Client: The target is the gamma-butyrobetaine hydroxylase-like N-terminal domain-containing protein from Acinetobacter.

Target sequence: MQVKPSDIQFDTEHNLIHFVWENEKTVTLSHDQLRQSCPCAFCRYNKIKKLPVTLVEHVHVVELNSQGYGAQICFSDGHDKGIFPWIYIKNMS

Starting nanobody, numbered sequentially along the chain: QVQLVESGGGLVQPGGSLRLSCAASGRDFSKHDMNWVRQPPGKGLEWVSGIKDDGSQTVYADSVEGRFTIIRDNDKKMVYLQMTSLKTEDTAVYYCAKDVDYGDDDGVYVDSEGQGTQVTVSS

Predicted structure:
């Protein structure tokens, strides 16, 4: 069972990202799905406190970097501190 | 890359106070959010508190809210955790970290950590 995807594909035509675990599955996520699901401590705090999480319309992923336990995903609204653990992404859909 | 060194732990009685310090070295400290996490004896990592890179927001776990205060000084590259009204359940090794993320089952992921500083609250 693979932890890290074997490929990450940016589908710019449909504003989707395909996280591919070869011979297992592909998880396809929109930029908004990723932004809403940011696992950083501040985003989790906001969810636990039931504070409004206002999505900026047309949020886009502007950068994705592989980091030890996951992918750092930087968004066009300036939110750039979340590292999405690979297993977390794998279980998102 | 940021290197982090925690200090200020010790033995205190319940109801006591301590201030933990985190000295950072390396570049771009002021561009990173900072967090305190802790590991109680025989347990996994638990997030305690966080502060935004510019200090504009501080956040706290329910278990410490109202008792702990996180502070940063970007000029001195320092993060502090002022702890008051300490309880025996606050006993842990405390670490500062720049990146803290949660997994599916509330597992806590940390990108880097020092050796930590021990806080022991015991009568």
């Amino acid at each position: 069972m693979q932890v890290k995807p074997s490929d990450i594909q940016f589908d710019t035509e449909h504003n989707l990202i395909h996280f591919v675990w070869e011979n297992e599955k592909t998880v396809t996520l929109s930029h908004d799905q990723l932004r809403q699901s940011c696992p950083c401590a501040f985003c989790r705090y906001n969810k636990i406190k039931k504070l409004p999480v206002t999505l900026v319309e047309h949020v886009h992923v502007v950068e994705l970097n592989s980091q030890g336990y996951g992918a750092q995903i930087c968004f066009s609204d300036g939110h750039d501190k979340g590292i999405f653990p690979w297993i977390y992404i794998k279980n998102m859909s | 890359q940021v290197q982090l060194v925690e200090s200020g732990g010790g033995l205190v009685q319940p109801g006591g106070s301590l201030r933990l310090s985190c000295a950072a070295s390396g570049r771009d400290f002021s561009k990173h959010d900072m967090n305190w996490v802790r590991q109680p004896p025989g347990k996994g990592l638990e997030w305690v508190s966080g502060i935004k890179d510019d200090g504009s927001q501080t956040v706290y776990a329910d278990s410490v809210e109202g008792r702990f205060t996180i502070i940063r000084d970007n000029d001195k590259k320092m993060v502090y955790l002022q702890m008051t009204s300490l309880k025996t359940e606050d006993t842990a090794v405390y670490y500062c970290a720049k990146d803290v993320d949660y997994g599916d089952d509330d597992g806590v992921y940390v990108d880097s950590e020092g050796q930590g500083t021990q806080v022991t609250v015991s009568s």

Consultant: Every structure and binding effect discussed here is computed, not measured.

Client: I can only afford mutants that improve binding. Does the nanobody's Tyr102→Met + Gly103→Trp + Asp111→Phe qualify?

Consultant: Tyr102 makes a backbone hydrogen bond with target Pro39 and rests against Ala41 and Arg44, while Gly103 and Asp111 graze target Tyr88 and Tyr69, respectively. The mutant doesn't qualify; predicted binding drops sharply. No reliable pose emerges, and the three changes cannot be judged separately.

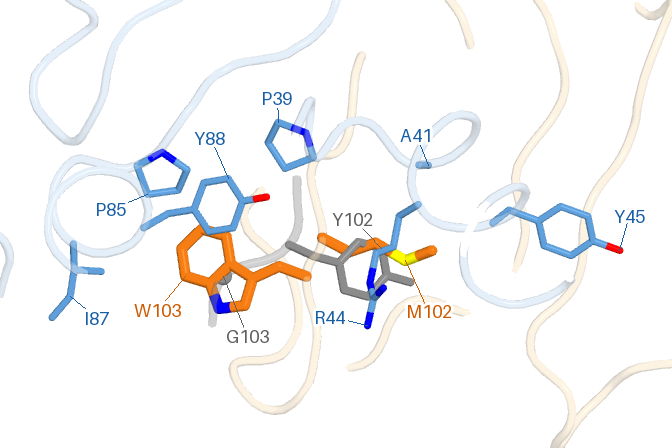
Tyr102→Met + Gly103→Trp, with old side chains gray, new ones orange, and target residues, including Pro39, Arg44 and Tyr88, blue. These views use one predicted model apiece and draw its polar contacts as dashes; only those that persist from model to model count as bonds in the text.

Client: I need something at least as good as the parent, our best design so far. Does Val100→Gly clear that bar?

Consultant: Val100 touches target Ala41, and their backbones share a hydrogen bond. The mutant is predicted to fall far short, with no dependable pose. Glycine may leave the binder's loop too flexible to hold that pairing.

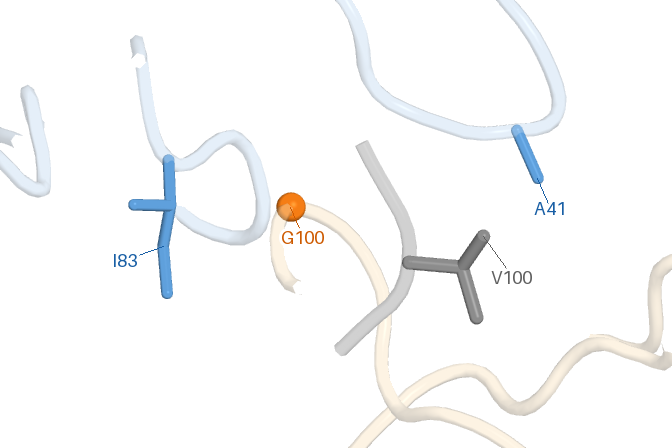
Val100→Gly beside target Ala41 and Ile83.

Client: Does Asp101→Glu bind less well than the parent?

Consultant: Asp101 nestles among target Pro39, Tyr69 and Ile83, hydrogen bonding to Tyr69 and the Ile83 backbone. Yes, the mutant is modelled to bind far less well, and its placement is uncertain. The charge is unchanged, so the extra carbon probably spoils the hydrogen bond geometry.

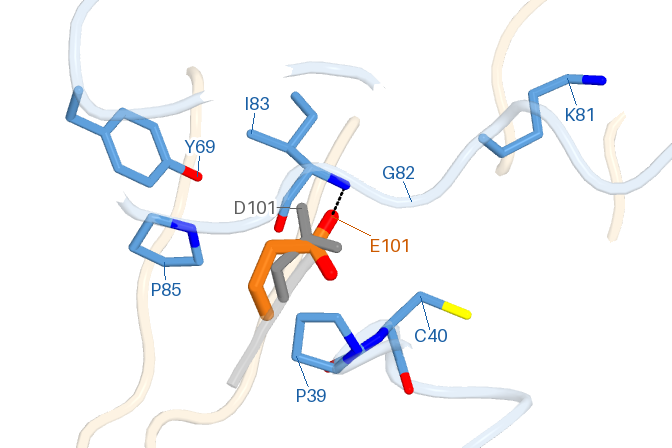
Asp101→Glu among target Pro39, Tyr69 and Ile83.

Client: Does Gln57→Arg + Asp101→Tyr + Val110→Phe lose or gain affinity?

Consultant: Gln57 brushes target Phe42 and Asn46, Asp101 makes those two hydrogen bonds, and Val110 skims target Tyr69. The mutant loses a great deal of predicted affinity. Arg57 meets target Phe42 and bonds to Asn46, but Phe110 finds no stable partner, and Tyr101 lies against target Pro39 and Pro85 without aspartate's bonds. The binder also loses Val100's backbone bond and Glu65's salt bridge to target Lys49. I suspect position 101, though this mutant doesn't isolate it.

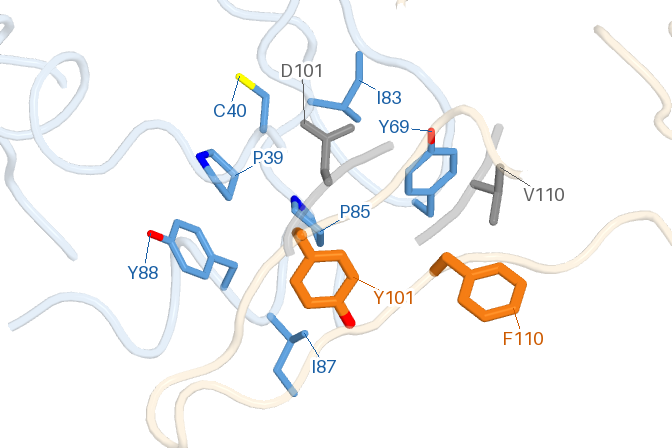
Asp101→Tyr + Val110→Phe near target Pro39, Tyr69 and Pro85.

Client: Is Lys52→Ser a tighter or looser binder than the parent?

Consultant: Lys52 lies against target Phe42. The mutant is much looser by prediction, with no trustworthy pose. Lysine's long hydrocarbon stem probably covers the aromatic ring in a way that short serine cannot.

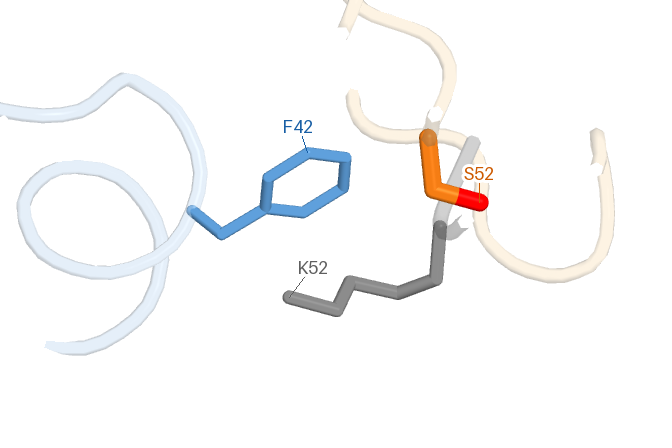
Lys52→Ser beside target Phe42.

Client: Asp101→Pro + Asp104→Ile + Tyr109→Leu: good or bad idea for binding?

Consultant: Asp101 bonds to target Tyr69 and Ile83, Asp104 touches target Tyr88 and bonds to Asn91, and Tyr109 leans on target Tyr69 and Pro85. Bad idea; computed binding plunges. Pro101 touches target Pro39 and Pro85, Ile104 and Leu109 hold no lasting contact, and binder Asp106 loses its salt bridge to target Arg44. Any of these losses could contribute.

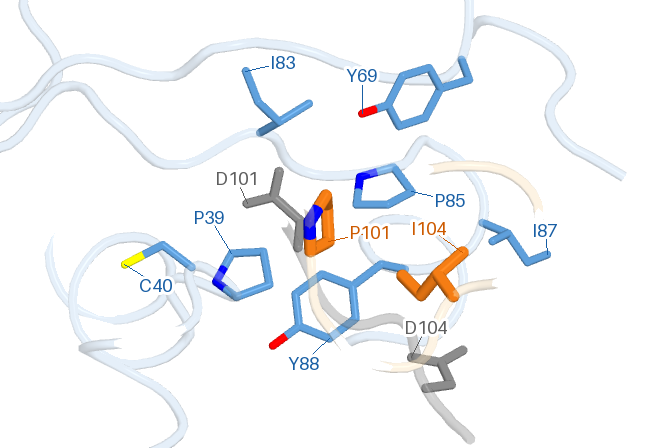
Asp101→Pro + Asp104→Ile near target Pro39, Pro85 and Tyr88.

Client: Does Tyr102→Phe earn a place in my budget for improvements?

Consultant: Tyr102 pairs with the backbone of target Pro39 and sits against Ala41 and Arg44. The change qualifies; predicted binding goes up, making this the new parent. Phe102 keeps those contacts, so the hydroxyl seems dispensable. Elsewhere, binder Gln57 gains a hydrogen bond to target Asn46, while Val100 loses its packing against target Ala41. The local contacts alone don't explain the gain.

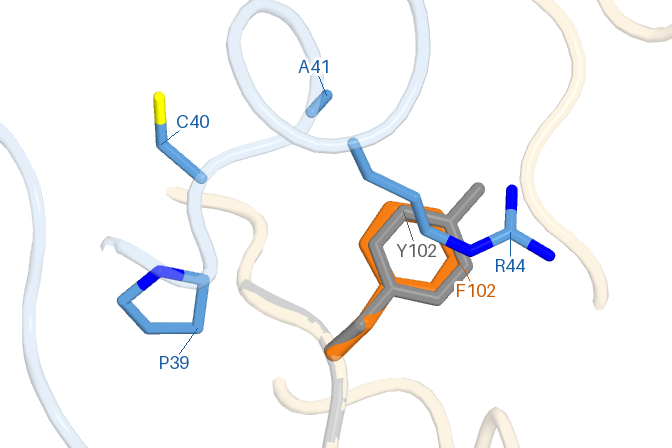
Tyr102→Phe with target Pro39, Ala41 and Arg44.

Client: Is Tyr109→Trp at least as good as this new parent?

Consultant: Tyr109 rests on target Tyr69 and Pro85. No, the mutant's expected binding falls short. Trp109 keeps both contacts, reaches target Ile87 and bonds through its backbone to Tyr69, but binder Gln57 loses its bond to target Asn46. That loss may offset the larger ring's added contact, though the cause is unclear.

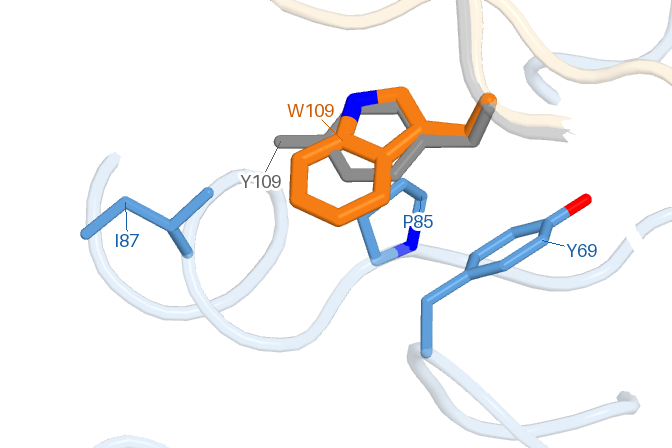
Tyr109→Trp against target Tyr69, Pro85 and Ile87.

Client: Does Asp101→Tyr, as a single change, bind less well than the parent?

Consultant: Asp101 still hydrogen bonds to target Tyr69 and the Ile83 backbone. Yes, predicted binding is far weaker, and no convincing pose appears. A bulky neutral ring probably cannot stand in for a compact carboxylate here.

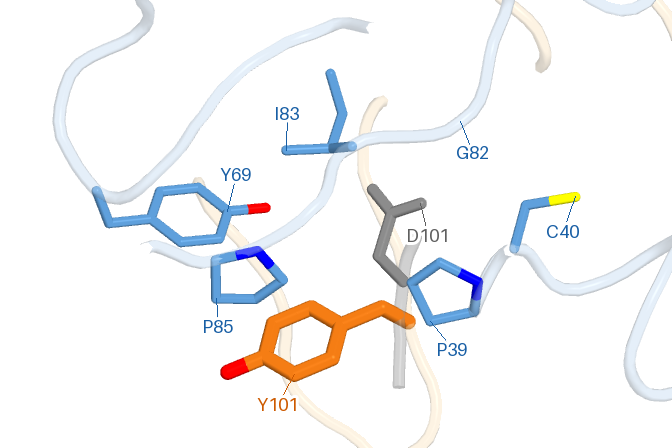
Asp101→Tyr among target Pro39, Tyr69 and Ile83.

Client: Tell me whether Gln57→Leu loses or gains affinity.

Consultant: Gln57 contacts target Phe42 and hydrogen bonds to Asn46. The mutant loses predicted affinity. Leu57 retains the Phe42 contact but has no polar group for Asn46. That probably accounts for the decline, even though binder Tyr109 adds a backbone bond to target Tyr69.

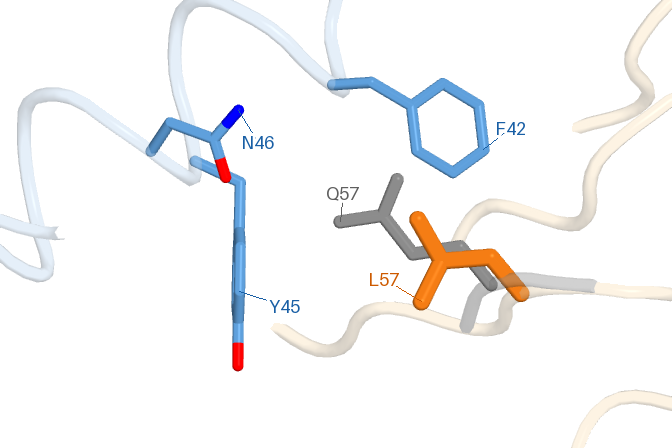
Gln57→Leu beside target Phe42, Tyr45 and Asn46.

Client: Relative to the parent, is Asp53→Met + Gly107→Arg + Asp111→Tyr tighter or looser?

Consultant: Asp53 forms a salt bridge with target Lys81, Gly107 has no regular partner, and Asp111 only grazes target Tyr69. The mutant is modelled as tighter, and all three changes carry forward. Tyr111 hydrogen bonds to target Gln67 and spreads over Gly68, Tyr69 and Ile83. Met53 hardly reaches target Lys81, and Arg107 makes no consistent contact.

Binder Lys31 gains a backbone bond to target Lys81, and Asp101 adds a bond to the backbone of target Cys40, while Asp104 stops packing against target Tyr88. The new aromatic contact is a plausible source of the gain, but no change is tested alone.

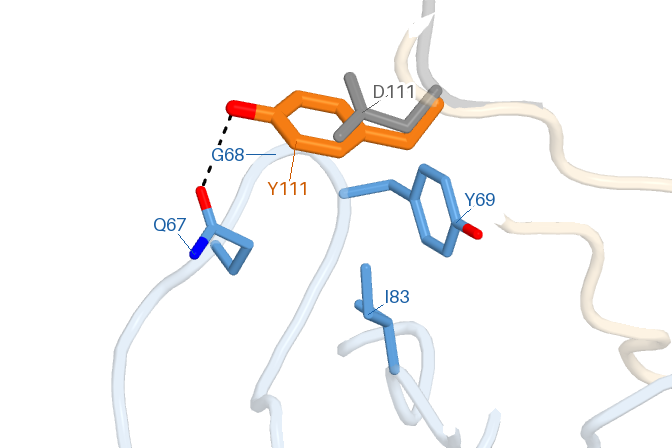
Asp111→Tyr with target Gln67, Gly68, Tyr69 and Ile83.

Client: And Asp101→Val, good idea or bad?

Consultant: Asp101 now bonds to target Tyr69 and the backbones of Cys40 and Ile83. Bad idea; expected binding drops steeply. Val101 touches target Pro39, Cys40, Tyr69, Ile83 and Pro85 but makes none of those bonds, suggesting that hydrophobic packing cannot replace them.

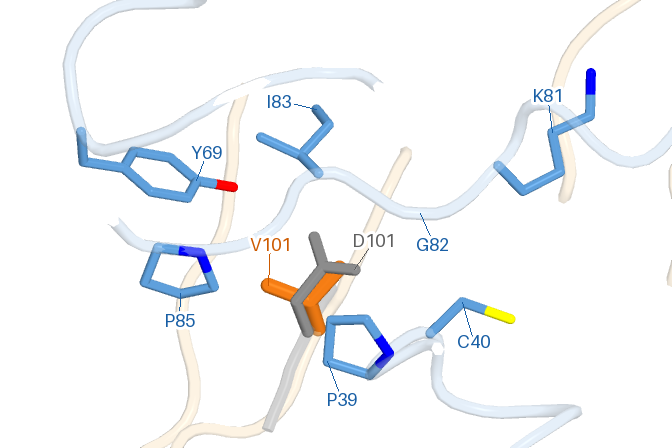
Asp101→Val among target Cys40, Tyr69 and Ile83.

Client: On the current parent, does Asp101→Tyr qualify as an improvement worth paying for?

Consultant: The aspartate sits against target Pro39 while bonding to Cys40, Tyr69 and Ile83. The change doesn't qualify; computed binding goes far down, again without a reliable pose. The parent's added contacts apparently cannot make up for disrupting this site.

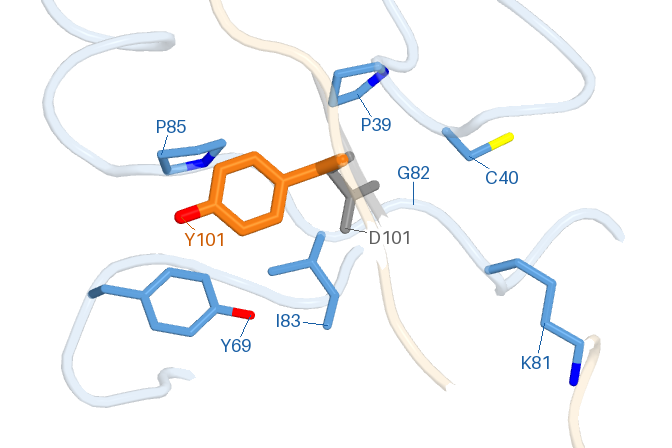
Asp101→Tyr near target Pro39, Cys40, Tyr69 and Ile83.

Client: Does Asp99→Ala clear the bar set by the parent?

Consultant: Asp99 presses against target Ile83. Yes, the mutant surpasses it in predicted binding and becomes the parent. Ala99 only lightly touches target Tyr69, Lys81 and Ile83, so added contact is not the explanation. It may avoid the cost of stripping water from a carboxylate beside a hydrophobic side chain.

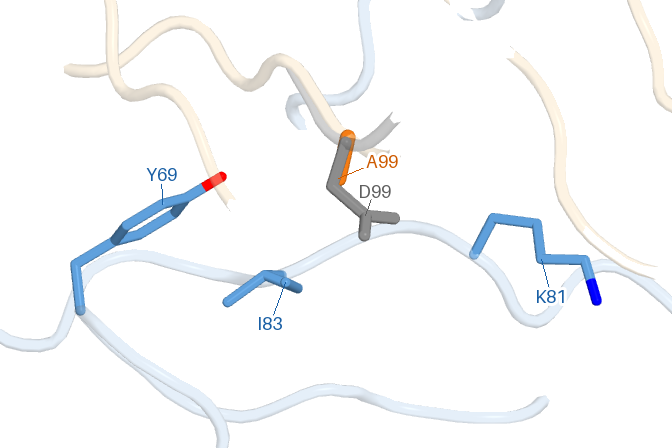
Asp99→Ala near target Tyr69, Lys81 and Ile83.

Client: Does Asp101→Arg bind less well than that parent?

Consultant: Asp101 retains its bonds to target Cys40, Tyr69 and Ile83. Yes, the mutant is expected to bind much less well, and it cannot be placed with confidence. Long, positive arginine is a hydrogen bond donor, whereas this site seems to need a short acceptor.

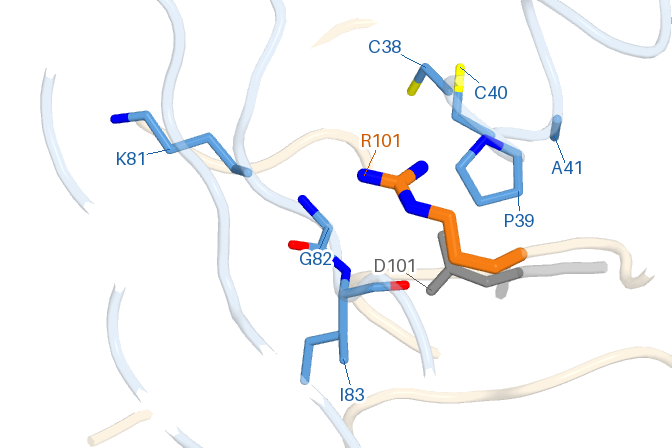
Asp101→Arg among target Pro39, Cys40, Lys81 and Ile83.

Client: Would Asp33→Ala gain affinity or lose it?

Consultant: Asp33 sits against target Phe42. The mutant loses computed affinity. Ala33 keeps that contact and binder Gln57 also settles on the ring, but the backbone bond from Lys31 to target Lys81 disappears. Aspartate's negative charge may help hold that target lysine in position.

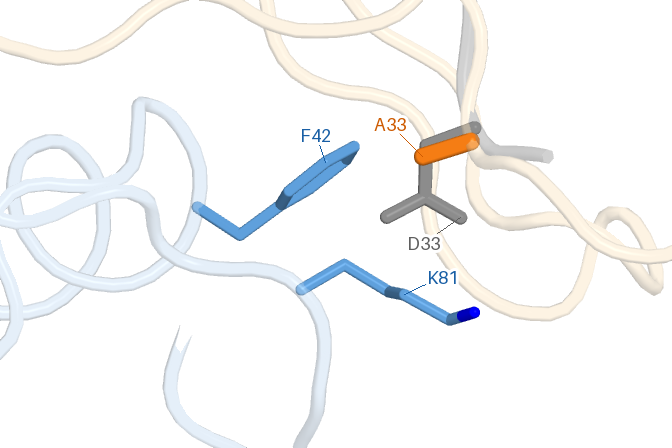
Asp33→Ala beside target Phe42 and Lys81.

Client: Is Tyr111→Phe tighter or looser than the parent?

Consultant: In this parent, Tyr111 lies across target Gln67, Gly68, Tyr69 and Ile83. The mutant is neither; predicted affinity is about the same, so the parent keeps tyrosine. Phe111 covers the same residues, which suggests that the ring matters more than the hydroxyl.

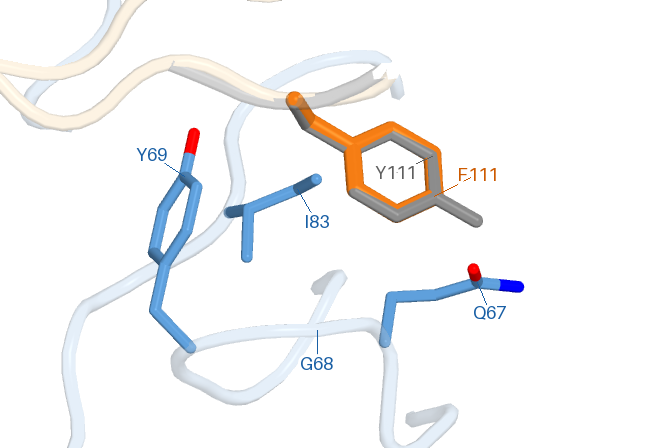
Tyr111→Phe against target Gln67, Gly68, Tyr69 and Ile83.

Client: Which design comes out best overall?

Consultant: The one carrying Asp53→Met + Asp99→Ala + Tyr102→Phe + Gly107→Arg + Asp111→Tyr. It is predicted to bind far better than the starting nanobody, and its interface is modelled with confidence.

Its sequence: QVQLVESGGGLVQPGGSLRLSCAASGRDFSKHDMNWVRQPPGKGLEWVSGIKMDGSQTVYADSVEGRFTIIRDNDKKMVYLQMTSLKTEDTAVYYCAKAVDFGDDDRVYVYSEGQGTQVTVSS

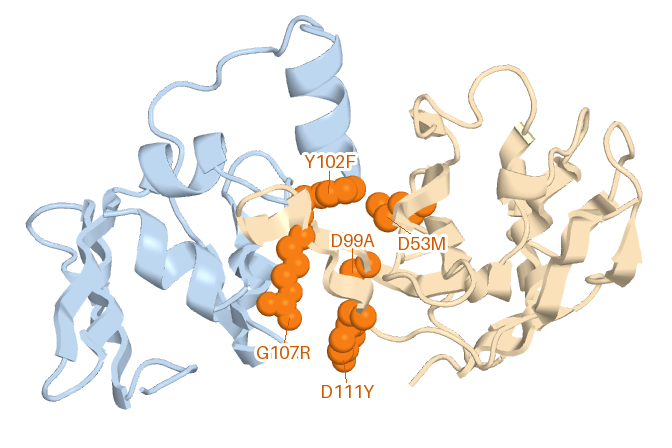
The whole final complex, with the target pale blue, the binder pale orange, and side chains that differ from the start as orange spheres.

Client: What does this target want from a binder?

Consultant: Above all, the predictions favor aspartate at binder position 101, where a short carboxylate bonds to target Tyr69 and the Cys40 and Ile83 backbones. On either side, Val100 and Phe102 pair their backbones with target Ala41 and Pro39. Aromatic rings suit the surrounding surface: phenylalanine at 102, tyrosine at 109, and either at 111. At 99, small neutral alanine is preferred to aspartate.

Along the target helix bearing Phe42 and Asn46, they favor the binder's long Lys52, acidic Asp33 and polar Gln57. The modelled interface also has salt bridges from binder Asp62 and Glu65 to target Lys49, and from Asp106 to target Arg44, though no mutant tests these directly.

The predictions argue against replacing Asp101, even with glutamate, and against glycine at 100, serine at 52, alanine at 33, leucine at 57 and tryptophan at 109. They favor keeping the existing hydrogen bonds and building packing around them.